# Designing a minibinder against a Lachnospiraceae DUF4279 protein

A tyrosine forms the very end of the target, a DUF4279 domain-containing protein from Lachnospiraceae. It lies in the binding site, beside a stretch of strands bearing aromatic and acidic side chains.

Target sequence, possibly one domain of the protein: MDKTNLMVEFSIIGEDFNPEKITKMLMVEPTEYYMKGSKNERNFEMKESCWSISTGYVETLYVSELFDELLHKLTNKKEKIVKLKKEYNLTCKFFIVINIEENIKPAIYLDKEIVEFANFLEAEFDFDMYIY

Starting minibinder, 85 residues: MRTGTERIDDLWLAYAVEDDGTVHVRLGPYDPDEPVPEDAVEGEVQVDPADLDLSDAELARAILRVAIMEDPEFYAVSKQMRSQR

Folding the sequences together gives this model.
Amino acid sequence: MDKTNLMVEFSIIGEDFNPEKITKMLMVEPTEYYMKGSKNERNFEMKESCWSISTGYVETLYVSELFDELLHKLTNKKEKIVKLKKEYNLTCKFFIVINIEENIKPAIYLDKEIVEFANFLEAEFDFDMYIY
Amino acid sequence: MRTGTERIDDLWLAYAVEDDGTVHVRLGPYDPDEPVPEDAVEGEVQVDPADLDLSDAELARAILRVAIMEDPEFYAVSKQMRSQR
Repeated sequence: MDKTNLMVEFSIIGEDFNPEKITKMLMVEPTEYYMKGSKNERNFEMKESCWSISTGYVETLYVSELFDELLHKLTNKKEKIVKLKKEYNLTCKFFIVINIEENIKPAIYLDKEIVEFANFLEAEFDFDMYIY
Repeated sequence: MRTGTERIDDLWLAYAVEDDGTVHVRLGPYDPDEPVPEDAVEGEVQVDPADLDLSDAELARAILRVAIMEDPEFYAVSKQMRSQR
């Protein structure tokens, strides 16, 4: 991509659980999932299980737009996510990848709705930035 | 052929760049007391020829970006390693 682009992902992570349980409980298809002990095409064995939903990489200067996309899918599911977290001892995380092109920086604004959603699930934010 | 091993945050990245821009990459957790980790993920990516003018540290970070953007498995491993901080 030639312009600044962002990706936001919400992940539900645990040591050894079946991600299909999350799909069924939430009625939301993940973008990606894997199970502890699975080996990928590169013969690396995964150390934990994960269920994720991602925006993919989008040419935008507003992180909030991508969070809003995910929250539209997840806000009415948050109490079910808490049930899954307790049943399977899971954690929630947001992963944000930011690729800055030509020194054109995005706005990183986490509004009250985003902060409240994350706090309700005890989710942390992990930002990973690349500058070109 | 340019080779290097660089630390990026809590990761080790080892690379070997072929003349055509193909990069053989190994990514694993950084441990100051241990050699290159046994649980490294390996793969191949293609870098922009302009990136070959970068310093070793900058090239390693450029390689990592390409790897995580183009390969869900590299991304999953890097995410797992970063979340342990």

All structures and outcomes here are predictions, with no laboratory measurement behind them. Each round mutates the parent, the best binder so far, which carries on unless a replacement is named.

## The target's C-terminus

Round 1 tests R65F/A76L. Binder R65 forms a salt bridge with target E101, hydrogen-bonds to Y132 and touches N99 and Y130, while A76 rests against target Y34. Predicted binding is reduced. The complex cannot be placed with confidence, so neither new contacts nor a cause can be assigned.

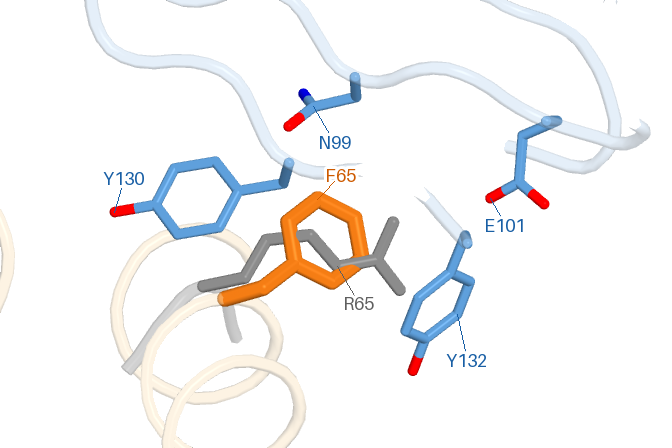
R65F near target N99, E101, Y130 and Y132, with the old side chain gray, the new one orange and target residues blue. Throughout, dashed lines are the polar contacts of just the one model drawn; the text goes by what most predictions agree on, which may be fewer bonds.

Round 2 changes the same arginine alone, with R65G. The modelled interaction gets stronger, and this becomes the parent. Glycine only grazes target Y130 and Y132, but binder V66 now touches Y132 and hydrogen-bonds to it through its backbone. Removing bulk probably lets helix 2 settle closer.

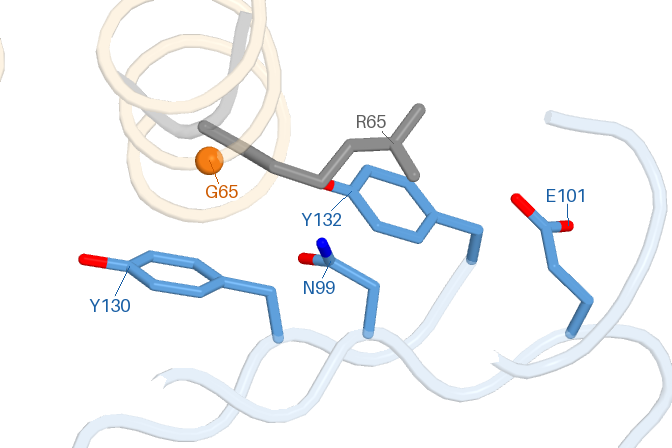
R65G beside target N99, E101, Y130 and Y132.

## The R42 loop and the Y57 patch

In round 3, D71W replaces a loop aspartate that forms a salt bridge with target R42. Predicted binding is essentially unchanged. The tryptophan lies against R42, and binder A62 gains a backbone hydrogen bond to target Y132, perhaps offsetting the lost charge pair.

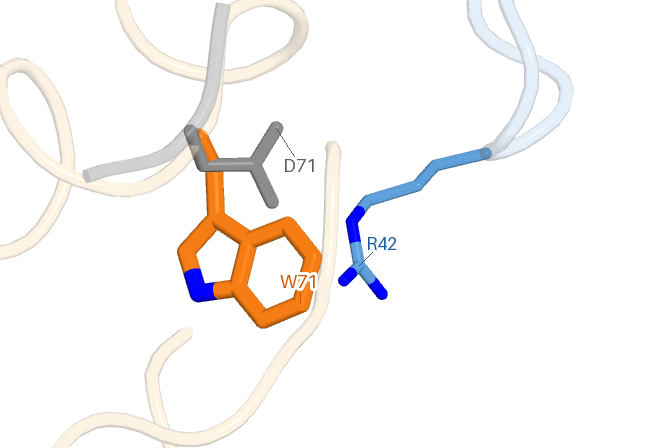
D71W next to target R42.

Round 4 brings M69Y/Q84R. Binder M69 touches target Y57, and Q84 has no lasting partner. Predicted binding improves, and both mutations are kept. Y69 reaches target M1 as well as Y57, while R84 brushes target E48. The broader ring may cover this patch better, though its share cannot be separated from the arginine's.

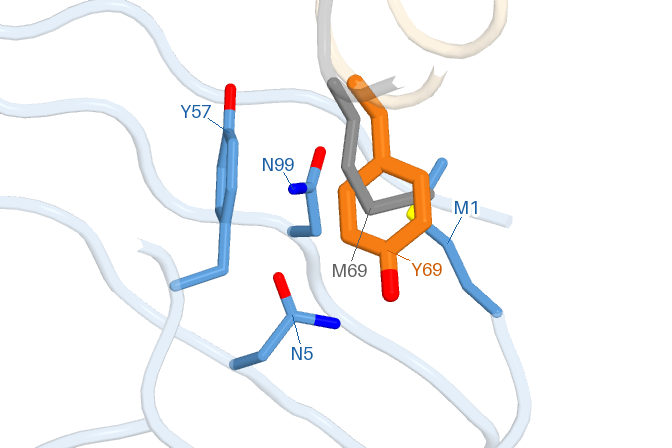
M69Y among target M1, N5, Y57 and N99.

Round 5 tries E73N/S83F. Binder E73 hydrogen-bonds to target N40 and lies along E41 and R42, close to the like charge of E41; S83 hydrogen-bonds to target E48. The modelled interaction holds about steady. N73 adds a hydrogen bond to the E41 backbone, and F83 meets target I13, E48, C50 and F95. These contacts do not explain the lack of gain.

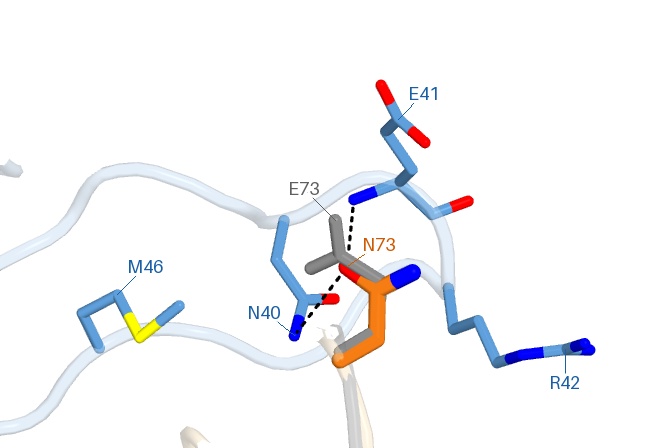
E73N with target N40, E41, R42 and M46.

## Around D128 and the loop's aromatic flank

R61I, in round 6, replaces an arginine that pairs with target D128, hydrogen-bonds to the M129 backbone and touches Y130. The modelled interaction gets weaker. Isoleucine keeps only the Y130 contact, suggesting that the arginine's polar tip matters at this acidic edge.

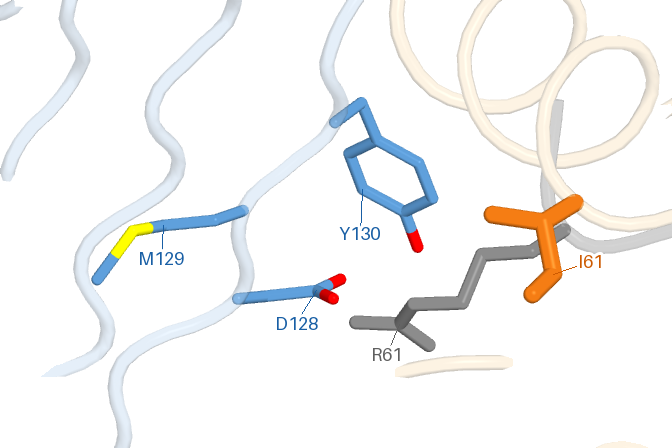
R61I beside target D128, M129 and Y130.

Round 7 makes V41A/E73A. Binder V41 leans on target R42 and F44, and E73 still sits by target N40, E41 and R42. Predicted binding is improved, giving a new parent. A41 makes only glancing contact, while A73 touches R42 and hydrogen-bonds to N40 through its backbone. Charge relief alone seems insufficient, since round 5 also removed the acid; smaller side chains may let the loop fit better.

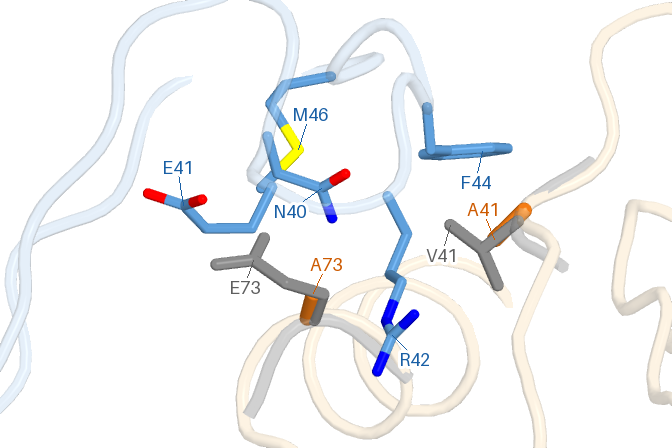
E73A and V41A around target N40, E41, R42, F44 and M46.

Round 8 introduces L64R/Y69D, where binder L64 contacts target Y130 and Y69 covers target M1 and Y57. Predicted binding falls sharply. R64 pairs with target D128 and hydrogen-bonds to Y130, and D69 hydrogen-bonds to target Y57 and N99 but loses M1. The new bonds probably fail to repay the cost of bringing charges against aromatic surfaces.

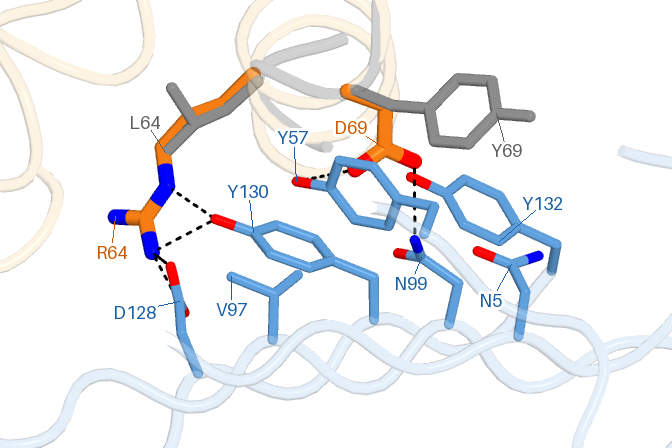
Y69D and L64R near target N5, Y57, V97, N99, D128, Y130 and Y132.

In round 9, F74M removes a ring that rests on target R42. Predicted binding stays much the same. Methionine finds no steady partner, so the ring's contact appears dispensable.

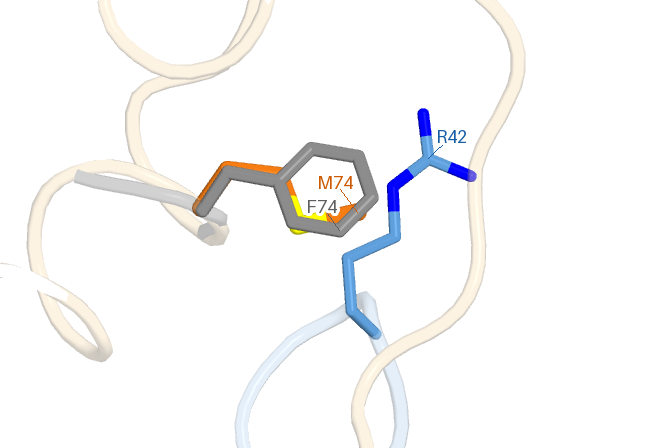
F74M near target R42.

Round 10 reverses charges with E42R/R82E. The backbone of binder E42 hydrogen-bonds to target R42, while binder R82 forms salt bridges with target D126 and D128 and a hydrogen bond to the F127 backbone. The modelled interaction gets much weaker. The binder's new R42 hardly reaches the target's R42, E82 has no stable contact, and binder R61 loses target D128. Each new charge could be repelled by its former partners, so both mutations are suspect.

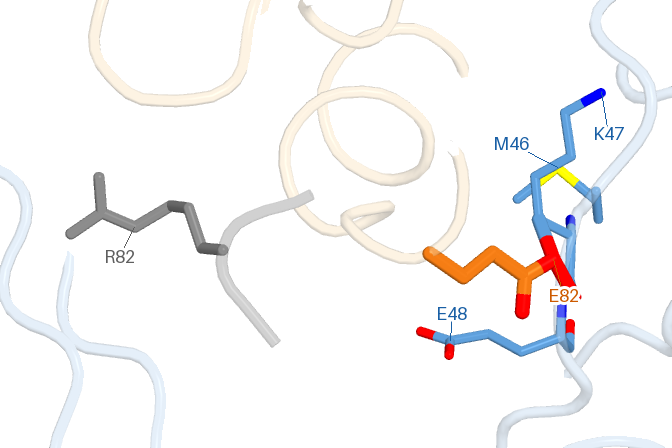
R82E, with the old binder laid onto the new pose and target M46, K47 and E48 drawn.

Round 11 tests L64E, changing the leucine against target Y130 on its own. Predicted binding is reduced. Glutamate touches and hydrogen-bonds to Y130 but sits near the like charge of target D128. Repulsion may contribute, though with round 8 in mind, losing a nonpolar side chain is the likelier common thread.

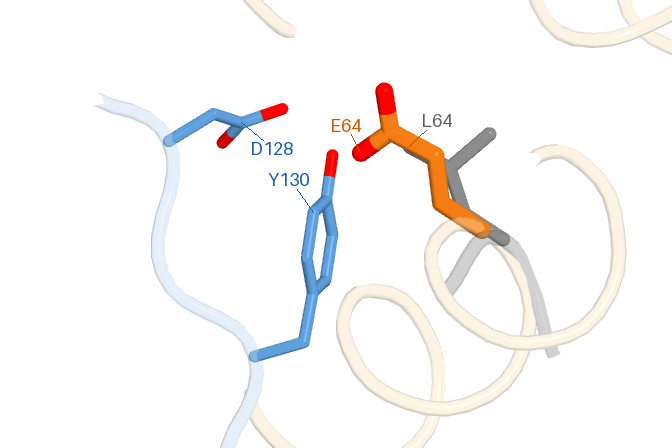
L64E beside target D128 and Y130.

## From the loop across to the C-terminus

A73K is the mutation in round 12, at the alanine that touches target R42 and makes a backbone hydrogen bond to N40. The modelled interaction weakens. Lysine lies along target N40 and E41 without a salt bridge, and binder D71 and F74 lose their respective charge pair and contact with R42. A long, positive side chain may push that arginine away.

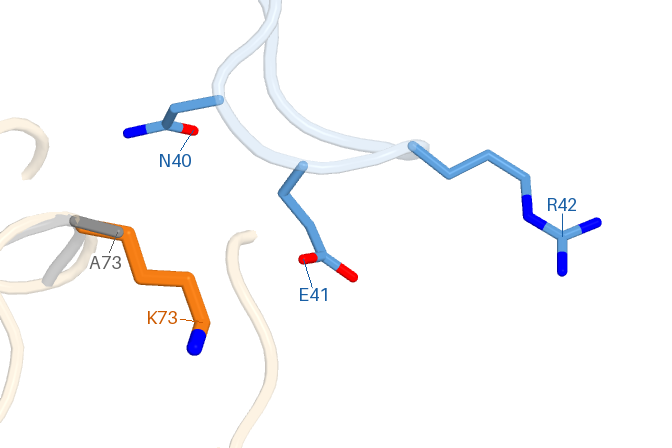
A73K with target N40, E41 and R42.

Round 13 combines Y69H/D71W, replacing the tyrosine on target M1 and Y57 and the aspartate paired with target R42. Predicted binding drops. H69 keeps those partners and adds a hydrogen bond to target N5, while W71 lies against R42. D71W alone was neutral in an earlier parent, which tentatively points to the smaller, more polar histidine.

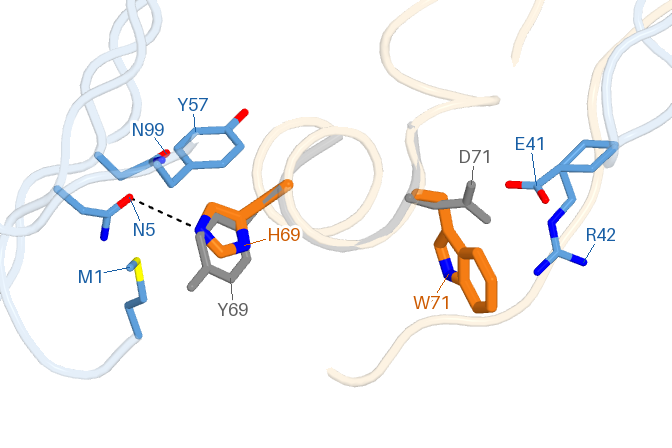
Y69H and D71W near target M1, N5, E41, R42, Y57 and N99.

Round 14 applies D51L/A62K. Binder D51 has no consistent target contact, and A62 just skims target Y132. The modelled interaction gets stronger, and the pair enters the parent. L51 remains without a partner, whereas K62 lies along Y132 and hydrogen-bonds to the backbone of target I131. Lysine's long stem and polar tip plausibly suit this chain end, though D51L could help indirectly.

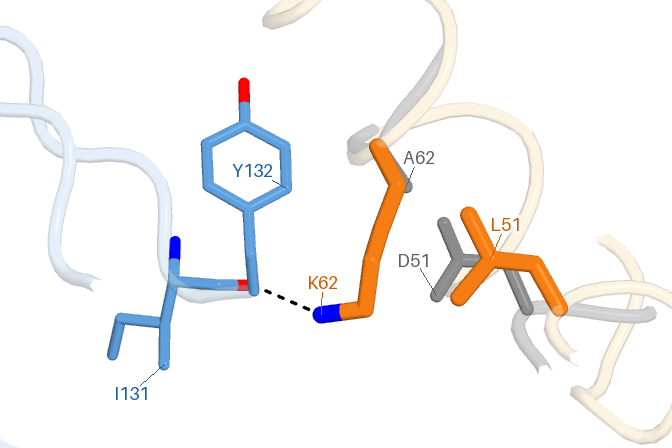
A62K and D51L, with target I131 and Y132 drawn.

In round 15, K62L/G65V replaces that lysine on target I131 and Y132, along with the glycine whose backbone hydrogen-bonds to Y132. Predicted binding is greatly reduced. L62 finds no partner, and although V65 touches target Y130 and Y132, binder L64 loses Y130 and V66 loses its hydrogen bond to Y132. Valine may wedge the helix away, compounding the loss of lysine.

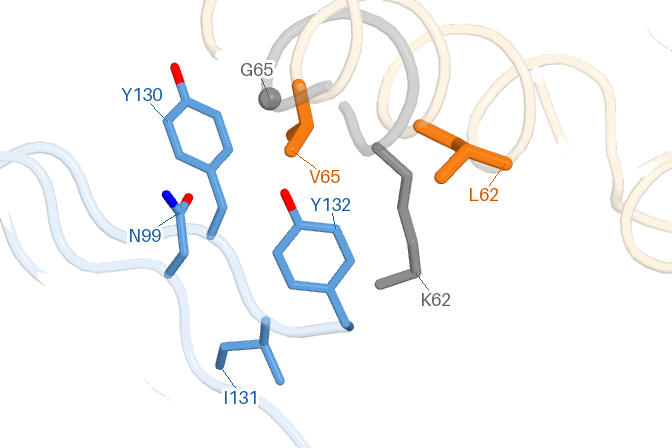
G65V and K62L beside target N99, Y130, I131 and Y132.

## R42 and F44

Round 16 tests A41V/D71H. Binder A41 lightly touches target R42 and F44, and D71 lies against R42 in a salt bridge. The modelled interaction gets weaker. V41 contacts R42 and H71 hydrogen-bonds to it, while binder K79 loses some contact with target E9 and S11. Since D71W shed the salt bridge harmlessly, restored bulk at 41 may matter, but neither mutation is isolated.

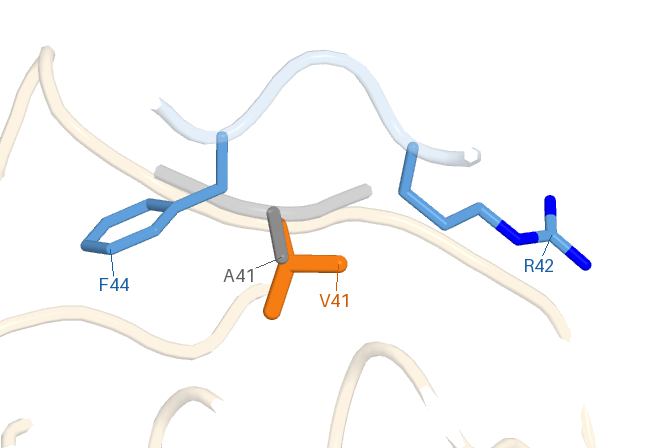
A41V next to target R42 and F44.

V77I, in round 17, enlarges a valine resting on target F44. Predicted binding is about unchanged. Isoleucine keeps that contact, so there seems to be room for an extra carbon but little reward.

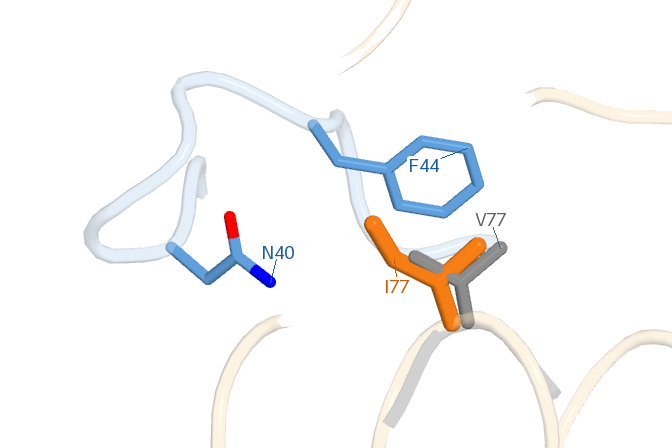
V77I near target N40 and F44.

## The whole interface

The best design comes from round 14 and carries V41A, D51L, A62K, R65G, M69Y, E73A and Q84R. Its interface is confidently modelled, and its predicted binding is far stronger than the starting design's.

Final sequence: MRTGTERIDDLWLAYAVEDDGTVHVRLGPYDPDEPVPEDAAEGEVQVDPALLDLSDAELARKILGVAIYEDPAFYAVSKQMRSRR

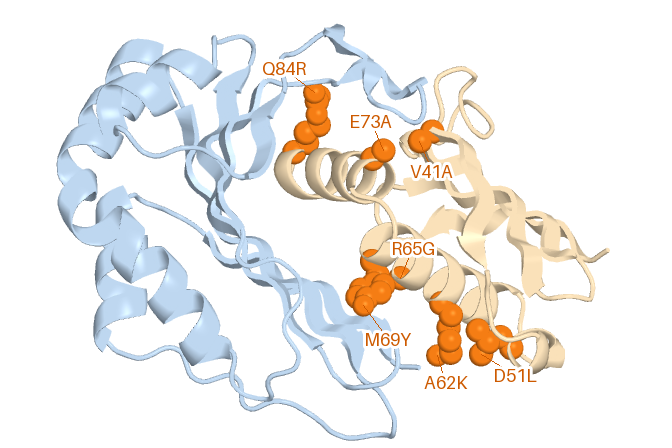
The whole final complex, with the target pale blue, the binder pale orange and side chains that differ from the start as orange spheres.

At the target's Y130 and Y132, the predictions favor a closely seated helix: glycine at binder 65, nonpolar L64, V66 and I68, and probably lysine at 62. A large aromatic at binder 69 appears to suit target M1 and Y57. Near target D126 and D128, they favor arginine at binder 82 and 61, although R61 is not among the final model's firm contacts.

Binder Y75 and K79 engage target E9 from start to finish, but are never mutated. Along the target's N40 to F44 stretch, the favored combination has alanines at binder 41 and 73, while 71, 74 and 77 each tolerate the single substitution tried.

The predictions argue against bulk at binder 65, charge at 64 or 69, lysine at 73 and acids facing the target's aspartates, though several of these warnings rest on paired mutations.